The target was a NUDIX hydrolase from Bacillota.

Target sequence: MRMECALMSELIDLYNQDRQSLCRKVDRNAYLFQPNEFMMYVLAILENEEGKFLVTRRSLNKKWAAGAWEMPGGGAKSGETSEEAIQREVKEETNLDVQNGQVVYSYFNEDETRHDNYFVDIYRFKFDFKLSDVTLNAKESIDCKFVSLEELVTMHKDQPFLHFERIMKALQQKK

Starting nanobody, numbered sequentially along the chain: QVQLQESGGGLVQPGGSLRLSCAASGTIVSDSFMGWYRQAPGKERELVASILFTGFILYAESVEGRFTISRDNVKNTLYLQMNSLKPEDTAMYYCRDILTDSWGQGTQVTVSS

A model of the two together, with the target as the first chain:
Amino acid sequence: MRMECALMSELIDLYNQDRQSLCRKVDRNAYLFQPNEFMMYVLAILENEEGKFLVTRRSLNKKWAAGAWEMPGGGAKSGETSEEAIQREVKEETNLDVQNGQVVYSYFNEDETRHDNYFVDIYRFKFDFKLSDVTLNAKESIDCKFVSLEELVTMHKDQPFLHFERIMKALQQKK
Amino acid sequence: QVQLQESGGGLVQPGGSLRLSCAASGTIVSDSFMGWYRQAPGKERELVASILFTGFILYAESVEGRFTISRDNVKNTLYLQMNSLKPEDTAMYYCRDILTDSWGQGTQVTVSS
Repeated sequence: MRMECALMSELIDLYNQDRQSLCRKVDRNAYLFQPNEFMMYVLAILENEEGKFLVTRRSLNKKWAAGAWEMPGGGAKSGETSEEAIQREVKEETNLDVQNGQVVYSYFNEDETRHDNYFVDIYRFKFDFKLSDVTLNAKESIDCKFVSLEELVTMHKDQPFLHFERIMKALQQKK
Repeated sequence: QVQLQESGGGLVQPGGSLRLSCAASGTIVSDSFMGWYRQAPGKERELVASILFTGFILYAESVEGRFTISRDNVKNTLYLQMNSLKPEDTAMYYCRDILTDSWGQGTQVTVSS
């Protein structure tokens, strides 16, 4: 079967503040989140054996934060677990296959003004990979590189790095 | 709840020195990302110096070589040693825990003859 409409609306599951499914599927692009209704996002810290992190640069055609540096991630689709969502997002954005990651930090965002309600699981994966193993999805990202933690801090000083404080909290956890 | 209290500001002549202190509670300064900011009259608040939980330090170009950020883990206190002070350093100085976005109330530094 062929899905030409790529076309299709993106269905997501709704969750409450306890991360329990509300057993409702909604169109991400059409739904106005109510209080205590959240979608799930996932974010990947991809660390190589040298202790450096893969960062990607958003396409200049993105509506929000075009050209900003970030880490791979996105919204979970209806029916996905957190692990399934992060594996799919990493594969789609970088062509890397990841397994056995750990959630190292989680947080909620609720914005009544913008109806921008979500929670985020930040995963950390450490494995042997090179920049040459990465193939970017050109619709999503225009560049990538490895950065040390110090370089990440310096990048944010020069130009805001997306989700910087939350990523730093995730990296603050666990040694 | 993070609480930050600055002290050590005052009036000093050009070329003089001051040491600012920021006593912290509700956070551990050595485990966070701490910074000193300043705001001069009519200007925006700017980063002066910061220190990451790894010990990595950044300085603003205007203060590099003259100011030193440090911390005392026993006293849970952040410091800013300010040497070779210039009139341009006149500002309200603020301590911040960057990861929690917590600010102190500030301490005034005035450099004038």

All structures and outcomes here were computer predictions, not laboratory measurements.

## Trial 1: Position 99

With proline in place of the binder's Leu99, the variant was predicted to bind far less strongly than the starting design, which remained the reference. Leu99, in CDR3, had rested against the target's Met168, Lys169 and Gln172. The variant could not be placed reliably, so no new contacts were available to explain the drop.

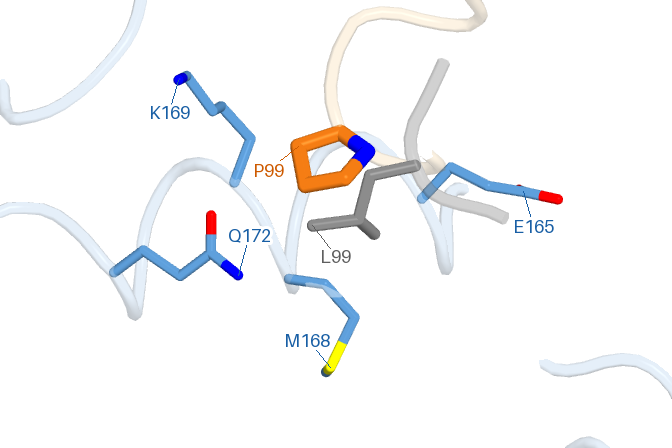
Proline in place of Leu99 near target Met168, Lys169 and Gln172, with the old side chain gray, the new orange and target residues blue. Here and below, any dashes link polar atoms that lie close in one sampled model; a bond that most other predictions lack is treated as absent in the text.

## Trial 2: Positions 31 and 33

Glutamate in place of Asp31 and threonine in place of Phe33 made a much weaker predicted binder. In CDR1, Asp31 had formed a backbone hydrogen bond with the target's Gln172, while Phe33 covered its Val153 and Phe164. Threonine may have been too small for that hydrophobic patch, but the pose was uncertain and neither mutation was tested alone.

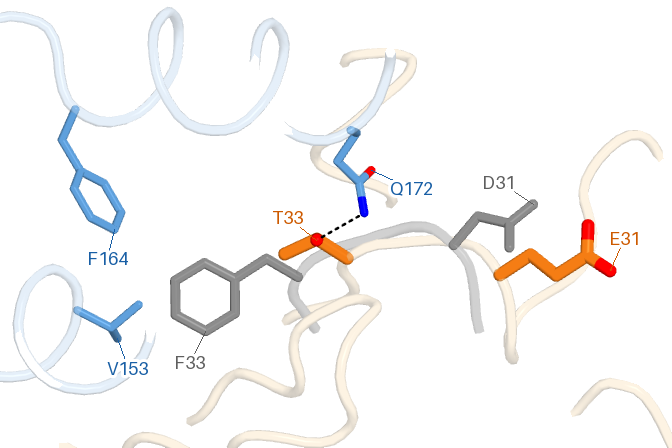
Glutamate in place of Asp31 and threonine in place of Phe33, with target Val153, Phe164 and Gln172.

## Trial 3: Position 98

Valine in place of Ile98 looked like a wash in the prediction and was not kept. Both side chains only grazed the target's Glu165, so removing one carbon probably mattered little. A new contact between binder Leu47 and target Lys157 brought no evident benefit.

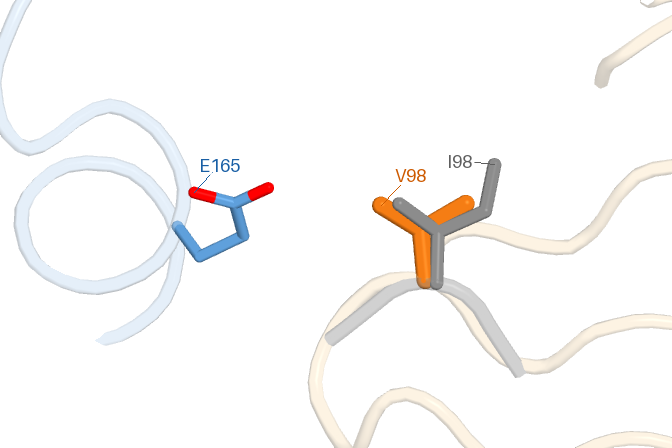
Valine in place of Ile98, beside target Glu165.

## Trial 4: Positions 53 and 58

Carrying tryptophan in place of Phe53 and glutamine in place of Leu58, the modelled complex appeared far more stable, and this variant became the reference. In CDR2, Trp53 kept phenylalanine's contacts with target Leu149, Met168 and Gln172 and also reached Leu171. Gln58 stayed against target Lys157 but left Val153.

Nearby, binder Phe33 gained a contact with Met168 as Leu52 lost one, Ile98 settled against Glu165, and Tyr59 formed a backbone hydrogen bond with Lys157. The larger ring plausibly filled the hydrophobic patch better, though the credit belonged to the pair.

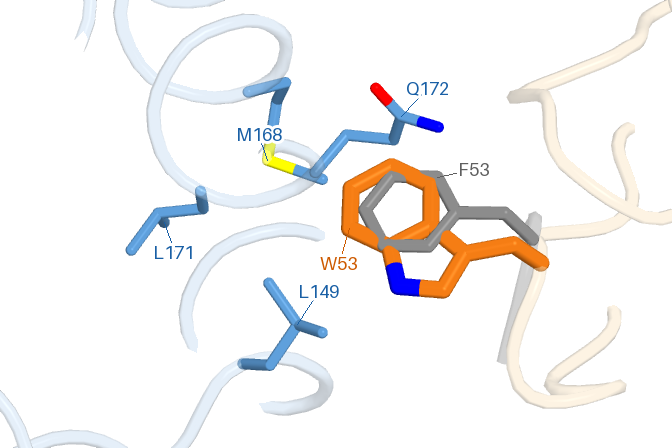
Tryptophan in place of Phe53, with target Leu149, Met168, Leu171 and Gln172.

## Trial 5: Positions 59 and 99

With aspartate in place of Tyr59 and alanine in place of Leu99, predicted binding was weaker than the reference's. Asp59 preserved the backbone hydrogen bond to target Lys157. Ala99 still met Met168 and Lys169 but fell short of Gln172, and binder Asp31 lost its bond to that glutamine. Loosening around Gln172 was one possible cause, though the two mutations were not separated.

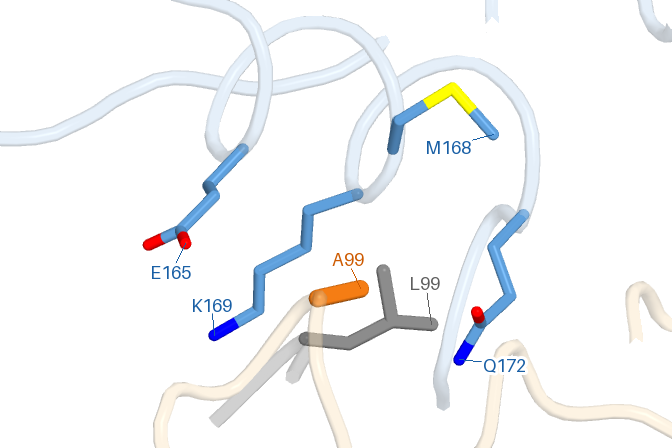
Alanine in place of Leu99, with target Met168, Lys169 and Gln172.

## Trial 6: Position 99

Proline in place of Leu99, now alongside Trp53 and Gln58, gave a stronger predicted binder and the new reference. Pro99 retained leucine's contacts with target Met168, Lys169 and Gln172, while binder Ile98 eased away from Glu165, so contacts alone did not explain the gain. Proline restricts the backbone, and may have stiffened CDR3 in a shape that fitted only after CDR2 changed. The contrast with trial 1 showed how much a mutation's effect could depend on the surrounding sequence.

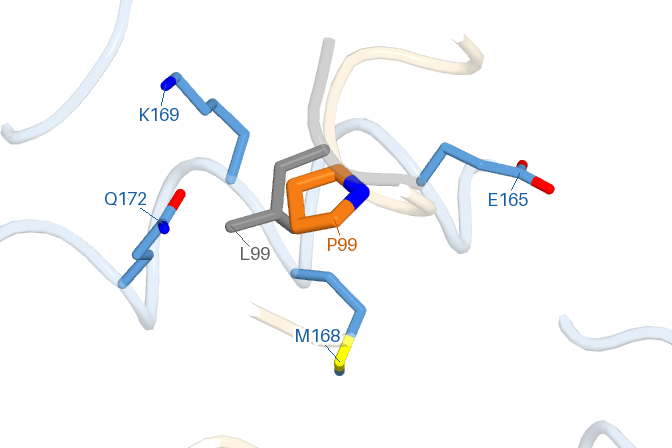
Proline in place of Leu99, with target Glu165, Met168, Lys169 and Gln172.

## Trial 7: Positions 33 and 98

Proline in place of Phe33 and glycine in place of Ile98 looked like a large step backward in the prediction. Phe33 had lain against target Val153, Phe164 and Met168, and Ile98 against Phe164. No dependable pose emerged, but shrinking both side chains presumably uncovered this nonpolar surface and may have disturbed both loops.

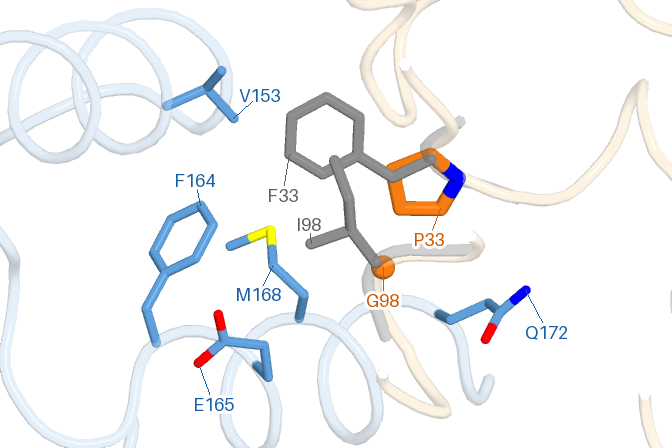
Proline in place of Phe33 and glycine in place of Ile98, overlaid on the earlier pose near target Val153, Phe164 and Met168.

## Trial 8: Position 100

Carrying aspartate in place of Thr100, the complex was predicted to be more stable, and the mutation joined the reference. Threonine had only brushed the target's Lys169, whereas aspartate formed a salt bridge with it. Pairing a negative carboxylate with the positive lysine was the likely source of the gain.

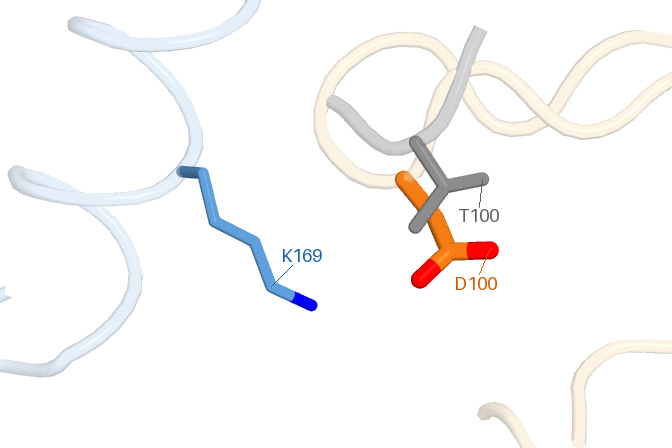
Aspartate in place of Thr100, beside target Lys169.

## Trial 9: Position 99

With methionine in place of Pro99, the variant was expected to bind far less strongly. Met99 kept target Met168 and Lys169, adding a backbone hydrogen bond to the latter, but lost Gln172. The Asp100 salt bridge also disappeared, as did the packing of binder Arg96 against target Glu165. The flexible residue seemed to have let CDR3 shift, at its neighbors' expense.

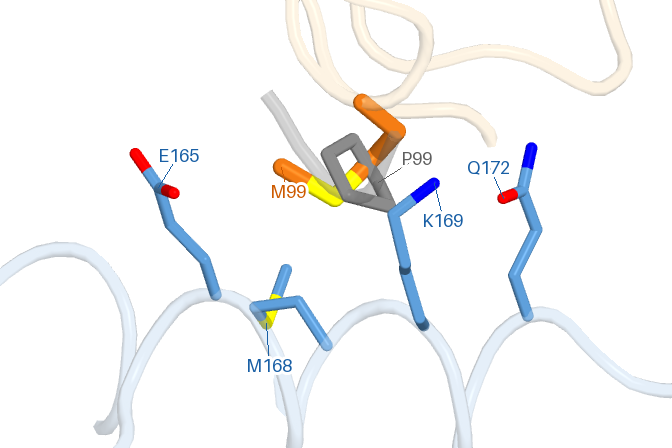
Methionine in place of Pro99, with target Glu165, Met168, Lys169 and Gln172.

## Trial 10: Positions 53 and 58

Phenylalanine in place of Trp53 and aspartate in place of Gln58 produced a much weaker predicted binder. Phe53 held only target Leu149, giving up Met168, Leu171 and Gln172. Gln58 had by now been resting against Val153, while Asp58 instead formed a salt bridge with Lys157. That charge pair apparently could not make up for the lost packing, though either mutation could have contributed to the drop.

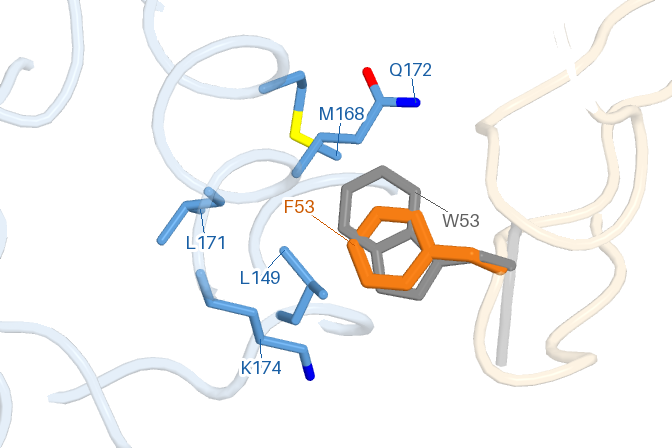
Phenylalanine in place of Trp53, with target Leu149, Met168, Leu171 and Gln172.

## Trial 11: Positions 53 and 98

Leucine in place of Trp53 and tyrosine in place of Ile98 looked like a major setback for predicted binding. Trp53 had spanned target Leu149, Met168, Leu171 and Gln172, while Ile98 only skimmed Phe164 and Glu165. Leucine may have been too small or tyrosine too bulky, and without a reliable pose the question stayed open.

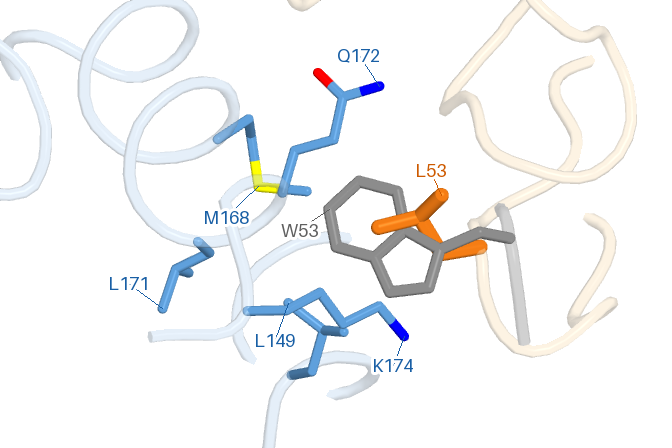
Leucine in place of Trp53, overlaid on the earlier pose near target Leu149, Met168, Leu171 and Gln172.

## Trial 12: Position 98

Carrying glutamine in place of Ile98, the modelled complex appeared less stable. Gln98 pressed more closely against target Phe164 and Glu165 and hydrogen-bonded to the glutamate, but binder Arg96 lost its packing there. Glutamine may have competed with the arginine, so that a new bond came at a net cost.

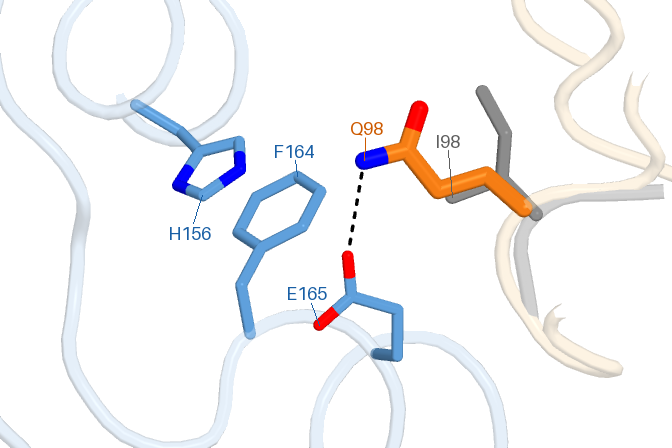
Glutamine in place of Ile98, with target Phe164 and Glu165.

## Trial 13: Position 99

With tyrosine in place of Pro99, predicted binding fell far below the reference's. Proline had nestled against target Met168, Lys169 and Gln172. The variant's position was uncertain, but a bulky ring on a freer backbone may have fitted that spot poorly.

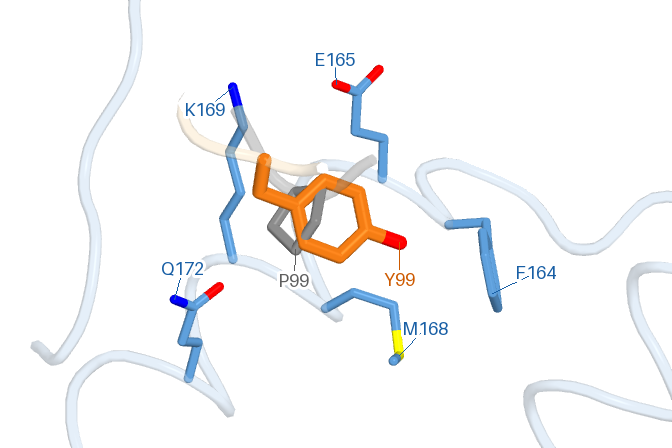
Tyrosine in place of Pro99, with target Met168, Lys169 and Gln172.

## Trial 14: Positions 54 and 99

Arginine in place of Thr54 and asparagine in place of Pro99 made a far weaker predicted binder, with no trustworthy pose. Thr54 had hydrogen-bonded to target Glu150, and Pro99 had supplied the packing around Met168. Although arginine can pair with glutamate, it might have been too long here, or losing proline might have been enough by itself.

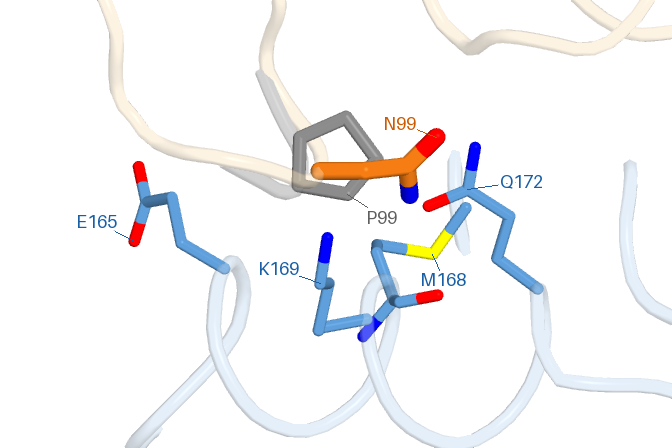
Asparagine in place of Pro99, overlaid on the earlier pose near target Met168, Lys169 and Gln172.

## Trial 15: Position 56

Arginine in place of Phe56 looked like a large step backward in the model. The CDR2 phenylalanine had covered target Glu150 and Val153. Arginine kept only Glu150 and formed no salt bridge with it, suggesting that nonpolar cover for Val153 mattered more than an opposite charge.

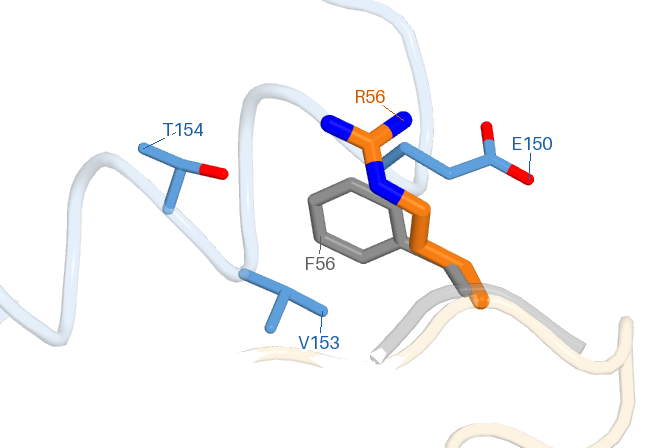
Arginine in place of Phe56, with target Glu150 and Val153.

## Trial 16: Positions 56 and 96

Carrying leucine in place of Phe56 and tyrosine in place of Arg96, the predicted complex appeared far less stable. Leu56, though hydrophobic, also kept target Glu150 and missed Val153. Tyr96 could not reproduce arginine's salt bridge and hardly reached Glu165, and binder Trp53 lost contact with Met168. Any of these losses could have contributed.

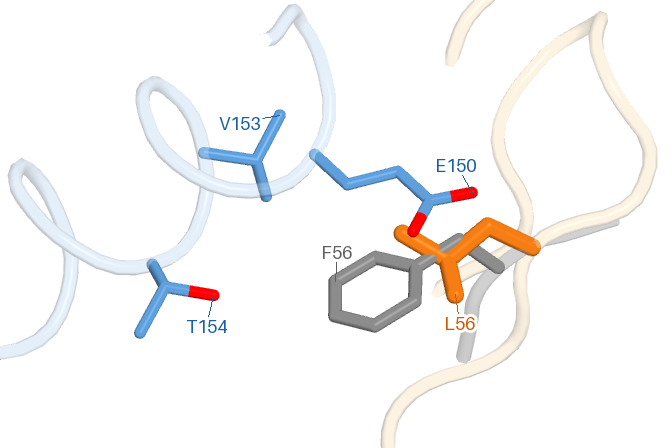
Leucine in place of Phe56, with target Glu150 and Val153.

## What the predictions favored

The best design was the reference from trial 8, carrying Trp53, Gln58, Pro99 and Asp100. It had a confidently modelled interface and was predicted to bind far better than the start.

Final sequence: QVQLQESGGGLVQPGGSLRLSCAASGTIVSDSFMGWYRQAPGKERELVASILWTGFIQYAESVEGRFTISRDNVKNTLYLQMNSLKPEDTAMYYCRDIPDDSWGQGTQVTVSS

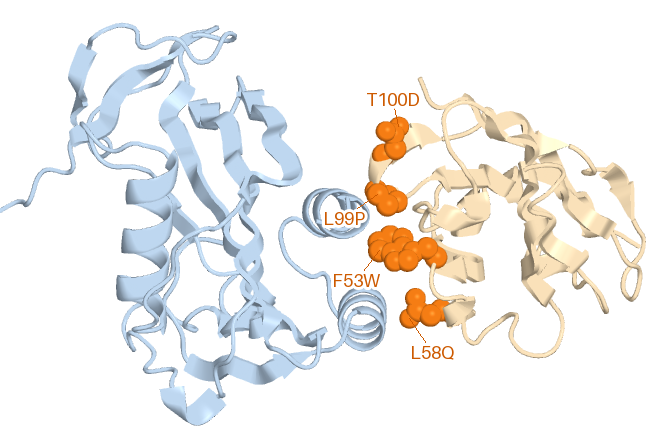
The final complex, with the target pale blue, the binder pale orange and side chains differing from the start as orange spheres.

The predictions favored broad hydrophobic cover of the target's helical face. Binder Trp53 spanned Leu149, Met168, Leu171 and Gln172, Phe33 covered Val153, Phe164 and Met168, and Phe56, Leu52 and Gln58 converged on Val153. Once Trp53 and Gln58 were present, compact, rigid proline was preferred at position 99, against Met168, Lys169 and Gln172.

Polar partners completed the interface: binder Asp100 and Arg96 formed salt bridges with Lys169 and Glu165, Thr54 bonded to Glu150, and Asp31 and Ser32 bonded to Gln172. Of these, only Asp100 was tested alone.

The predictions disfavored variants that gave up the aromatic rings at 33, 53 or 56, replaced the established Pro99, or put glutamine at 98, where a modest aliphatic residue sufficed. New hydrogen bonds and salt bridges were best avoided when they came at the cost of existing packing.